Reading a Nanobody Interface, One Candidate at a Time

The target is a DUF2185 domain-containing protein from the PVC group.
Target sequence: MAIAPLKPDLPNPWPFDQPPNCAVFTTVHVMRQGKAITHIFHDEDDHGWQFHYPGAKTTSDLMIVALKEIYFHDPTVIEVADLLPGWKAVRSNVGAPWKREKNEPDSPQSTLSQS
Starting nanobody: QVQLQESGGGLVQAGGSLRLSCAASGRTDIIFAMGWFRQAPGKEREFVAAIKVLNGATKYVDSVKGRFTISRDNSKNTVYLEMNSLKPEDTAVYYCGALRNPFRRTDRVESYDYWGQGTQVTVSS

Structure prediction before any mutation:
């Protein structure tokens, strides 16, 4: 049996505020190690997007990919494509509900304890 | 640990230019963004400009757009602030900061984990 891998068609209309070829951050955990995308950030600074499994410790743990490649990897990310700039979405695993919240600085105690 | 060292401050006439540098050393592989902040006497430290390490994305406070440029030397873990068309209102101690948590906003003092000692910029009228 010959298997030709197919990428799914992109949603039409495209639901993110950045184009499918927009460079976004993800982690080696997601793209190379089979971890689920559980933390999504829509950055207020540049309206960029980040798709994480937690645990990045160094810059070598981050990857830059096209936004469409995130969709091909895990189509469920479109569930939060309307996430506002400055917000994050967190879930426990694929299939769990997303919890949305503003991506605010840590509490005042955390802010004072820079480390 | 990350150590930050600013340089390039000084006294300059209004309309003049300065270039600040911030060299990062130590565990530079944990730095996701670097930024410049400034503090005038009697005021809170305020955001000036920031750059994300991996993609070079920049942000500026509105009062410096078109006059200041932040940039990074990829090979040296050094960030620059080119300041043109300086005004007396730009007089402050300029601080370099390093941000290790990629989820935090780059334009907030509270997001930054490491700071330099600051360099004085004085713009005479």
């Amino acid at each position: 049996m010959a298997i030709a891998p197919l990428k799914p068609d992109l949603p039409n209309p495209w639901p993110f505020d950045q184009p499918p070829n927009c460079a976004v951050f993800t982690t080696v955990h997601v793209m190379r190690q089979g971890k689920a995308i559980t933390h999504i950030f829509h950055d207020e600074d540049d309206h960029g997007w980040q798709f994480h499994y937690p645990g990045a410790k160094t810059t070598s743990d981050l990857m830059i990919v096209a936004l469409k490649e995130i969709y091909f990897h895990d189509p469920t990310v479109i569930e939060v494509a309307d996430l506002l700039p400055g917000w994050k979405a967190v879930r426990s695993n694929v299939g769990a509900p997303w919890k949305r919240e503003k991506n605010e600085p840590d509490s005042p105690q955390s802010t004072l304890s820079q480390s | 640990q990350v150590q930050l060292q600013e340089s390039g401050g000084g006294l300059v006439q209004a309309g003049g230019s300065l270039r600040l540098s911030c060299a990062a050393s130590g565990r530079t592989d944990i730095i996701f963004a670097m930024g410049w902040f400034r503090q005038a006497p009697g005021k809170e430290r305020e955001f000036v400009a920031a750059i994300k390490v991996l993609n070079g994305a920049t942000k500026y406070v509105d009062s410096v757009k078109g006059r200041f440029t932040i940039s990074r030397d990829n090979s040296k873990n050094t960030v620059y602030l080119e300041m043109n068309s300086l005004k007396p209102e730009d007089t402050a101690v300029y601080y370099c900061g390093a941000l290790r948590n990629p989820f935090r906003r780059t334009d907030r003092v509270e997001s930054y984990d490491y700071w330099g000692q600051g360099t004085q910029v004085t713009v005479s009228s």
Every structure and every ranking here is computed by a model, not measured at the bench. Residues are numbered sequentially along each chain.

1. Problem: I30 sits in CDR1 of the binder. The edit I30R replaces a greasy side chain with a long, positively charged one. Does the candidate gain? Solution: It ranks lower than the starting design, which stays the best design so far. I30 makes only slight contact with the target's K57 and T58. The model does not place R30 with confidence, so its new contacts can't be read. A plausible reason is that a second positive charge is unwelcome near K57.

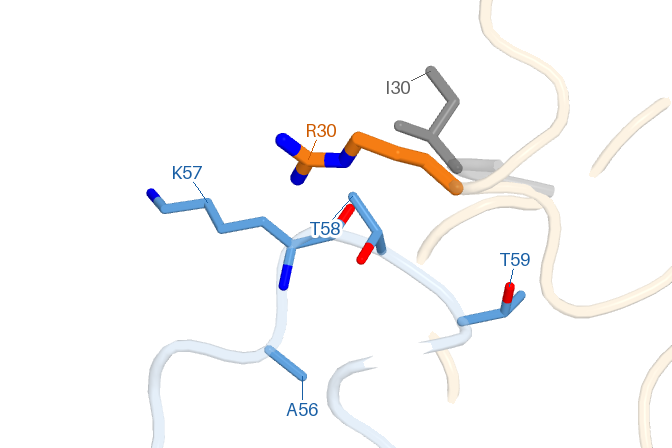
I30R, with the old side chain in gray, the new one in orange and the target's A56, K57, T58 and T59 in blue. Here and below, any dashes link polar atoms that lie close in one sampled model; the text goes by what most predictions agree on, which may be fewer bonds.

2. Problem: L54 lies in CDR2. What happens when L54S trades this bulky hydrophobic residue for a small polar one? Solution: The candidate is predicted to weaken binding by a large margin, and L54 is kept. L54 nestles against the target's F25, T59 and L62, while S54 has no reliable placement. Serine is probably too small and too polar to fill a greasy contact of this kind.

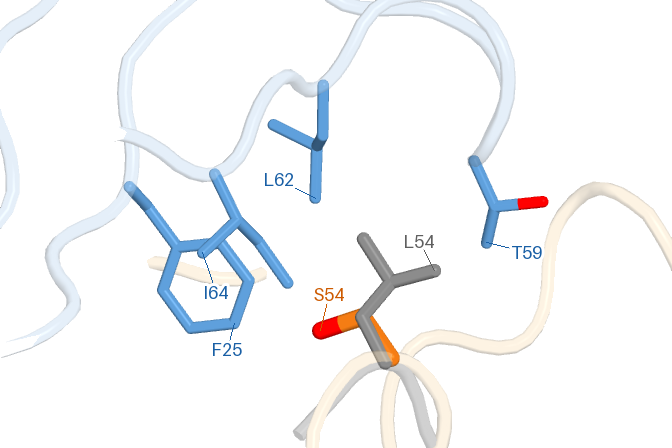
L54S beside the target's F25, T59, L62 and I64.

3. Problem: I31 is the CDR1 neighbor of I30. The edit I31Q keeps a side chain of moderate size but makes it polar. Is that tolerated? Solution: Predicted affinity falls sharply, so I31 stays. The size of the drop is surprising, because I31 has only a light contact with the target's T59. The pose of Q31 is uncertain, and the contacts alone don't explain the result.

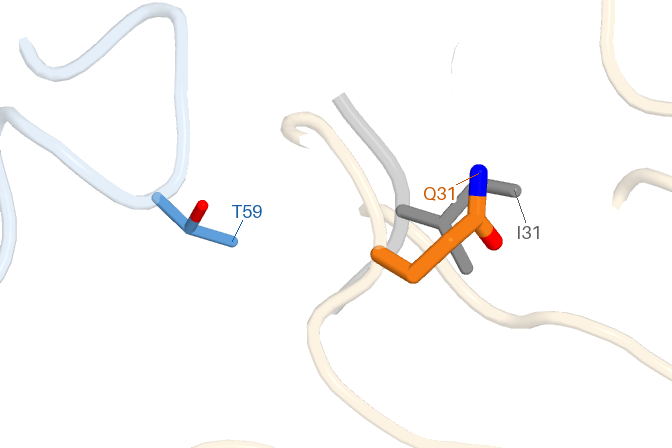
I31Q near the target's T59.

4. Problem: A57 is a small CDR2 residue. With A57R, the binder puts a long, positively charged side chain there. Better or worse? Solution: The candidate outperforms the starting design in silico, and R57 is carried forward. A57 rests against the target's D46. R57 keeps that contact and adds a salt bridge with the same residue, so opposite charges likely account for some of the gain. The modeled pose also shifts, which blurs a strict comparison.

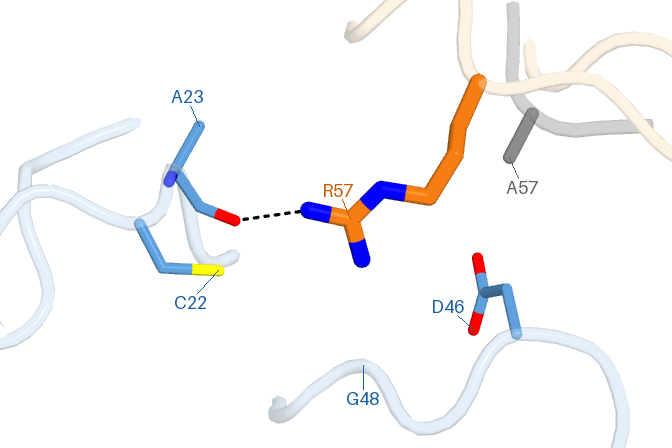
A57R with the target's C22, A23, D46 and G48.

5. Problem: Now that R57 is in place, the edit L54R puts another arginine in CDR2. Can it stand in for leucine? Solution: It ranks lower than the best design so far, so L54 remains. L54 contacts the target's F25, T59, L62 and I64. R54 still touches F25, T59 and I64, and its side chain hydrogen-bonds to the backbone of T59 and L62, but it no longer packs against L62. Perhaps the new hydrogen bonds don't repay placing a charge among hydrophobic residues. The pose shifts here too.

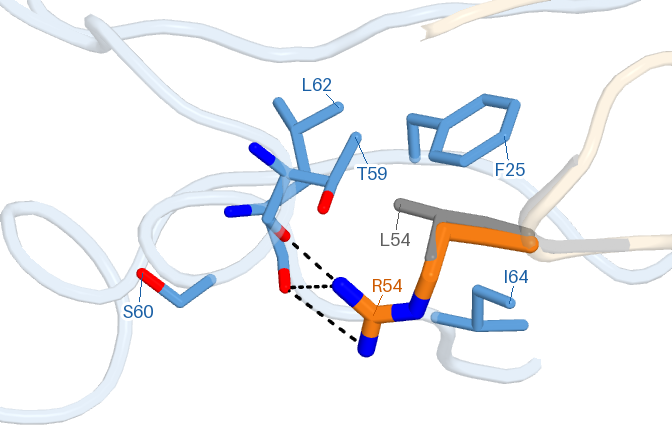
L54R with the target's F25, T59, S60, L62 and I64.

6. Problem: Three edits arrive together: I31Q in CDR1, R57K in CDR2 and R105Q in CDR3. One charge is kept in a different shape and another is removed. How does the set fare? Solution: It ranks far lower, and none of the three is kept. In the best design so far, I31 lightly meets the target's T59, R57 pairs with D46, and R105 lies against E44. None of the replacements is placed confidently. I31Q was also strongly unfavorable alone, so it may contribute here, but the shares of R57K and R105Q can't be separated.

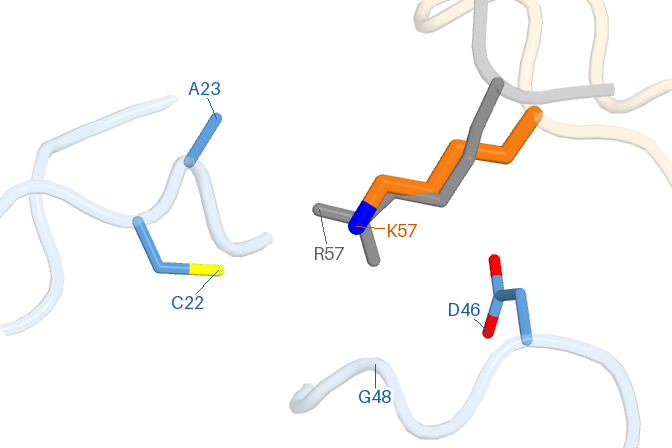
R57K with the target's C22, A23, D46 and G48.

7. Problem: This candidate combines R27P and F32Y in CDR1 with F103Y in CDR3. Two phenylalanines gain a hydroxyl group and an arginine becomes a proline. What is the net effect? Solution: The candidate underperforms the best design so far in silico, and the edits are dropped. R27's slight contact with the target's T58 disappears. F32 packs against T58, T59 and L62, whereas Y32 meets F25 instead. Y103 keeps F41, H52 and the backbone hydrogen bond to N103, and gains a hydrogen bond to H52, but loses its contact with Q50. The lost CDR1 contacts may matter, though no single edit can be blamed.

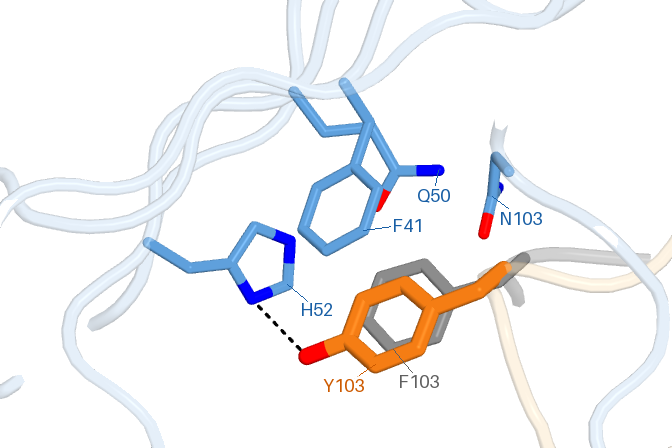
F103Y with the target's F41, Q50, H52 and N103.

8. Problem: L54V is a gentler change in CDR2, from one hydrophobic residue to a slightly smaller one. Is being greasy enough? Solution: Predicted affinity is lower, and leucine stays. L54 reaches the target's F25, T59, L62 and I64, while V54 keeps only F25 and T59. Elsewhere, D29 loses a backbone hydrogen bond to T59. The shorter side chain probably leaves part of the hydrophobic surface uncovered.

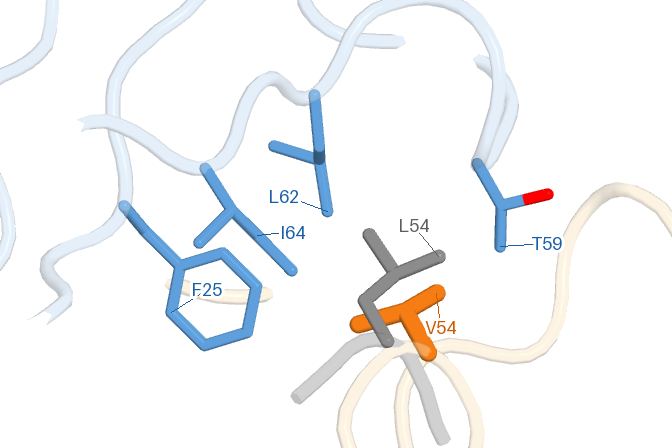
L54V with the target's F25, T59, L62 and I64.

9. Problem: P102 is in CDR3. The edit P102H swaps a rigid ring for an aromatic one that can also hydrogen-bond. Does it help? Solution: The candidate ranks level with the best design so far, and P102 is retained. The backbone hydrogen bond from residue 102 to the target's Q50 survives. H102 adds contacts with H52 and L62, and R57 gains a side-chain hydrogen bond to the backbone of D46. The added contacts bring no predicted benefit, and the model gives no clear reason why.

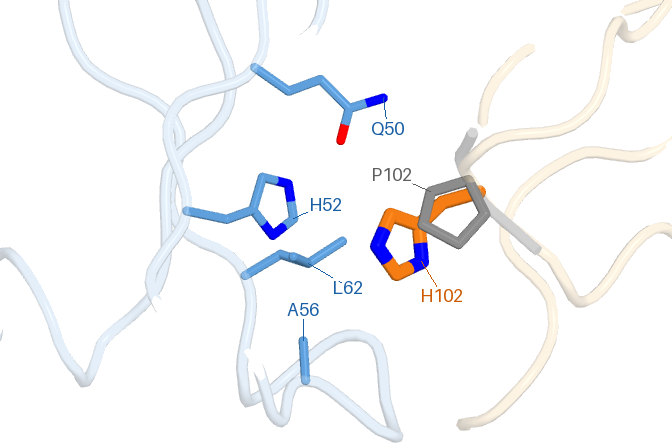
P102H with the target's Q50, H52, A56 and L62.

10. Problem: D29Y in CDR1, K52R in CDR2 and F103Y in CDR3 are tried as a set. One edit removes a negative charge, one keeps a positive charge, and one adds a hydroxyl. What follows? Solution: The set is predicted to weaken binding greatly, and it is rejected. D29 contacts the target's T58 and hydrogen-bonds to T59 through its backbone, K52 forms salt bridges with D43, D45 and D46, and F103 packs against F41, Q50 and H52. No replacement has a dependable pose, so the cause can't be assigned.

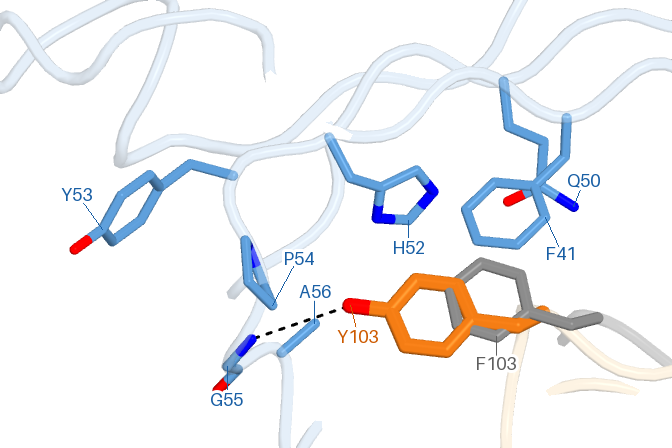
F103Y with the target's F41, Q50, H52 and nearby residues 53 to 56.

11. Problem: N55I in CDR2 joins P102H and F103Y in CDR3. Asparagine becomes a greasy, branched residue, while the two CDR3 edits return in new company. Where does this candidate land? Solution: It ranks far higher than the best design so far, and all three edits are carried forward. N55 touches only the target's F25, but I55 packs against A23, V24, F25 and I64. H102 keeps its backbone hydrogen bond to Q50 and adds H52. Y103 keeps F41 and the backbone hydrogen bond to N103, but loses Q50 and H52. The wider hydrophobic contact at 55 is a likely contributor, yet no candidate tests N55I alone.

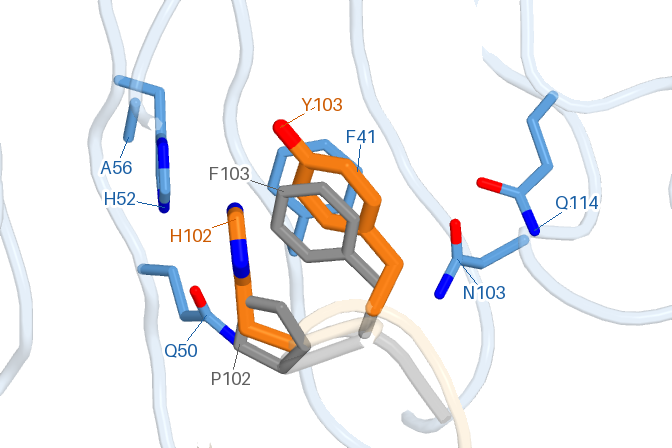
P102H and F103Y with the target's F41, Q50, H52, A56, N103 and Q114.

12. Problem: K52F in CDR2 comes with H102P and S111G in CDR3. A positive charge gives way to an aromatic ring, residue 102 returns to proline, and S111 loses its side chain. Does the set hold up? Solution: Its predicted affinity is far lower, so K52, H102 and S111 stay. K52 forms salt bridges with the target's D43, D45 and D46. H102 contacts H52 and Q50, while S111 has no steady contact. The replacements are not confidently placed. Losing the positive charge beside three aspartates is a reasonable suspect, but the set doesn't isolate it.

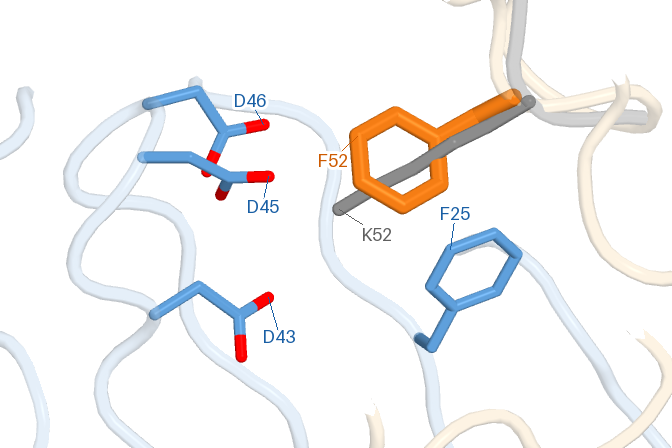
K52F with the target's F25, D43, D45 and D46.

13. Problem: I55N and R57A in CDR2 are paired with Y103F in CDR3. All three make earlier gains smaller or plainer. How much is lost? Solution: The candidate ranks far lower, and the best design so far is unchanged. N55 keeps the target's F25 and I64 but loses A23 and V24. R57 has a salt bridge with D46 and a side-chain hydrogen bond to the backbone of A23, whereas A57 only grazes D46. F103 keeps the contacts of Y103. R105 gains a salt bridge with E44, which doesn't make up the deficit. The CDR2 losses are the likelier cause, but they can't be divided between positions 55 and 57.

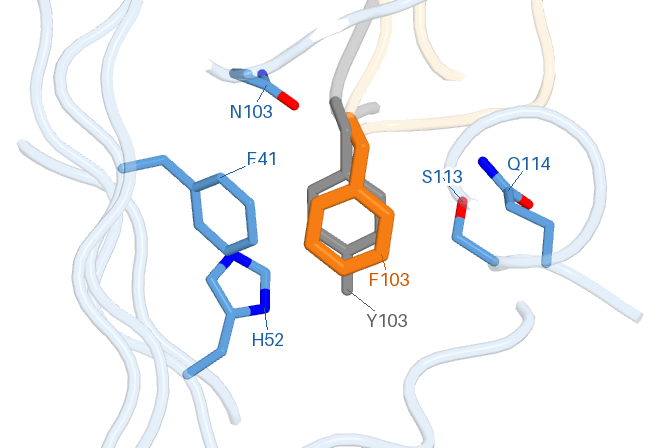
Y103F with the target's F41, H52, N103, S113 and Q114.

14. Problem: Three CDR3 edits come together: Y103F, R105K and R108F. One removes a hydroxyl, one keeps a positive charge, and one replaces a charge with a ring. What is the result? Solution: Predicted affinity falls, and none is adopted. F103 contacts the target's F41, H52 and T111, more than Y103 does, and keeps its backbone hydrogen bond to N103. K105 still touches E44 and gains a salt bridge with it. R108's faint contact with P105 vanishes. H102 gains A56, while the binder's D107 now lies near the like-charged D45. That repulsion may hurt, but the contacts as a whole don't explain the drop.

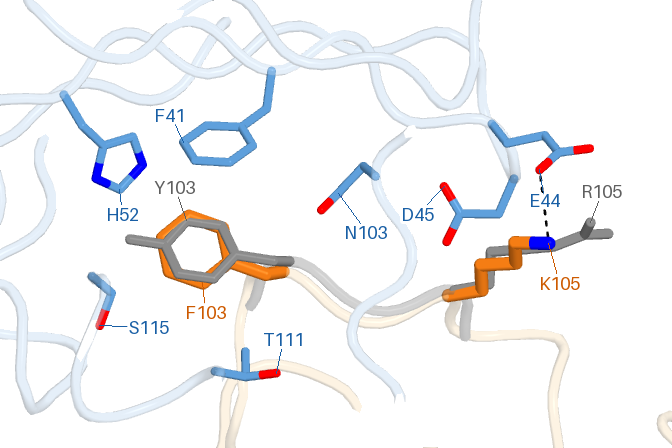
Y103F and R105K with the target's F41, E44, D45, H52, N103, T111 and S115.

15. Problem: L54R is tried again in CDR2, this time next to I55. Does the new neighbor alter the verdict? Solution: The candidate matches the best design so far, with no clear gain, so L54 stays. R54 loses the packing on the target's F25, T59 and L62, but hydrogen-bonds through its side chain to the backbone of T59 and L62 and touches I64. The pose shifts: H102 gains L62 and Y103 gains H52, while D29 loses its backbone hydrogen bond with T59 and K59 loses D45. These gains and losses may roughly cancel.

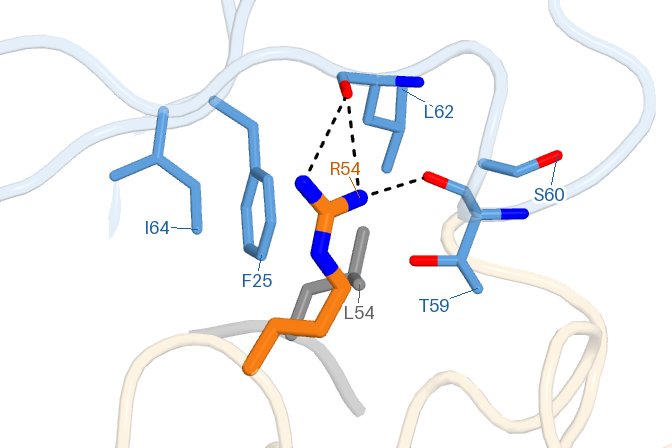
L54R with the target's F25, T59, S60, L62 and I64.

16. Problem: T106 is a small polar residue in CDR3. T106D makes it negatively charged. Is the change welcome? Solution: It ranks lower, and threonine is kept. T106 hydrogen-bonds to the target's D45 through both its backbone and its side chain. D106 keeps the backbone bond and packs against D45, but sets two negative charges close together. That repulsion is the likely problem. Elsewhere, K52 loses its salt bridge with D43, while H102 gains A56.

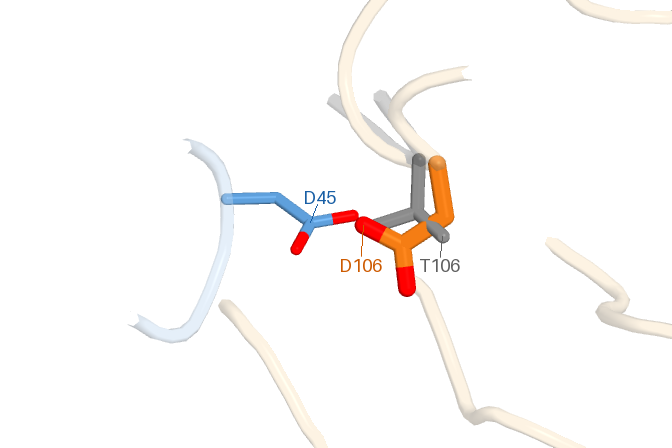
T106D with the target's D45.

17. Problem: I30E in CDR1 is combined with K52R and I55N in CDR2. A greasy residue becomes negative, a positive one changes shape, and residue 55 returns to asparagine. What now? Solution: The candidate underperforms by a wide margin in silico, and nothing is carried forward. E30 has the same slight contacts as I30, with the target's K57 and T58. R52 keeps a salt bridge with D45 but loses D43 and D46, and N55 keeps only F25. R57 also loses its hydrogen bond to the backbone of A23. New contacts from F32 to K57 and from H102 to F25 and L62 don't compensate. Weaker charge pairing and a smaller hydrophobic contact could both contribute.

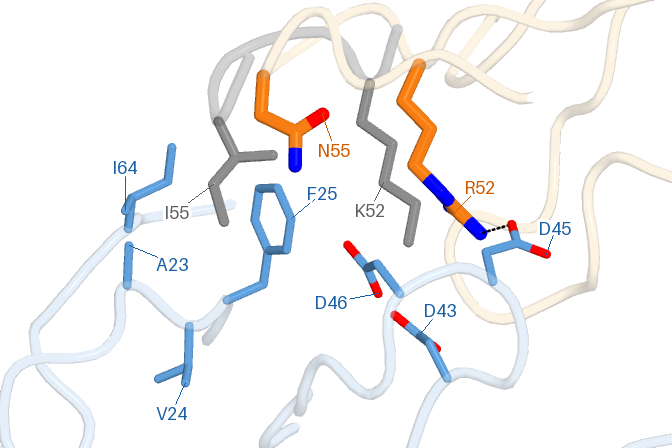
K52R and I55N with the target's A23, V24, F25, D43, D45, D46 and I64.

18. Problem: I55N and R57A in CDR2 appear with Y103G in CDR3, which removes the aromatic side chain altogether. How does this fare? Solution: It is predicted to weaken binding greatly, so I55, R57 and Y103 remain. Together they supply hydrophobic contact with the target's A23, V24, F25 and I64, a salt bridge with D46, and packing on F41. The model offers no trustworthy placement for the replacements. Since I55N and R57A also ranked far lower alongside Y103F, the glycine can't be singled out.

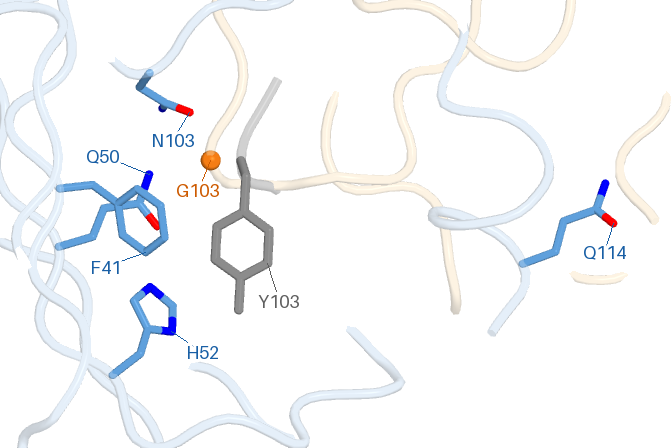
Y103G with the target's F41, Q50, H52, N103 and Q114.

19. Problem: N101 is a CDR3 residue just before H102. N101D is nearly the same size but carries a negative charge. Does it matter? Solution: The candidate ranks higher, and D101 is carried forward. Neither N101 nor D101 has a steady contact with the target. The visible change is next door, where H102 gains packing on the target's F41 and a side-chain hydrogen bond to Q50. An indirect effect through H102 is possible, but the contacts don't establish it.

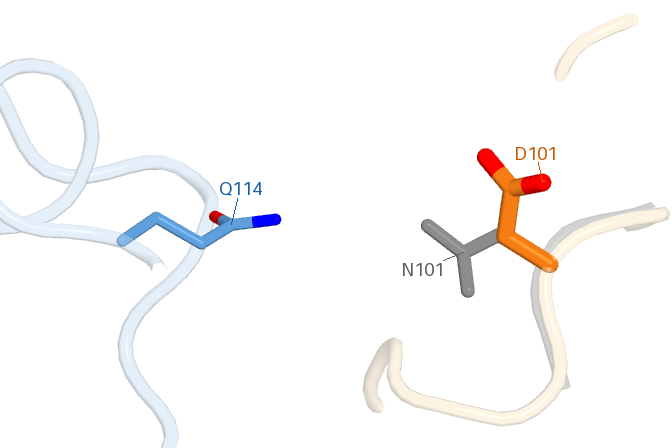
N101D near the target's Q114.

The best design overall carries N55I, A57R, N101D, P102H and F103Y, and ranks far higher than the starting design.
Final nanobody: QVQLQESGGGLVQAGGSLRLSCAASGRTDIIFAMGWFRQAPGKEREFVAAIKVLIGRTKYVDSVKGRFTISRDNSKNTVYLEMNSLKPEDTAVYYCGALRDHYRRTDRVESYDYWGQGTQVTVSS

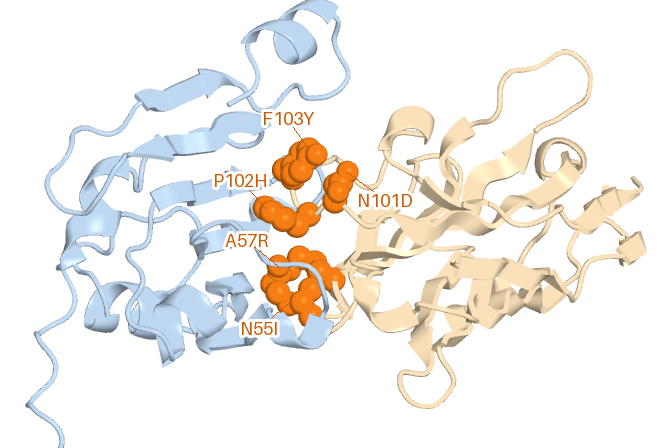
The whole final complex, with the target in pale blue, the binder in pale orange and the side chains that differ from the start as orange spheres.

What does this target want from a binder? The predictions favor a hydrophobic center in CDR2, flanked by positive charge. At 54, leucine suits the surface formed by the target's F25, T59, L62 and I64. Serine and valine rank lower, and arginine ranks lower once and level once. At 55, isoleucine looks valuable: every set that returns it to asparagine ranks far lower, though always with other edits. At 31, isoleucine is favored over glutamine, for reasons the contacts leave open.

The target's D43, D45 and D46 call for positive partners. Arginine at 57 helps when tested alone. Lysine at 52 meets all three aspartates, and both alternatives appear only in sets that rank far lower. Avoid adding negative charge beside D45, as T106D does; threonine at 106 is the better fit. Near the target's K57, arginine at 30 is disfavored.

In CDR3, histidine at 102 is tolerated and belongs to the best design, but shows no benefit alone. An aromatic residue at 103 keeps contact with F41, though the choice between tyrosine and phenylalanine is never isolated. Aspartate at 101 helps without touching the target steadily, a reminder that a useful edit need not sit at the contact itself.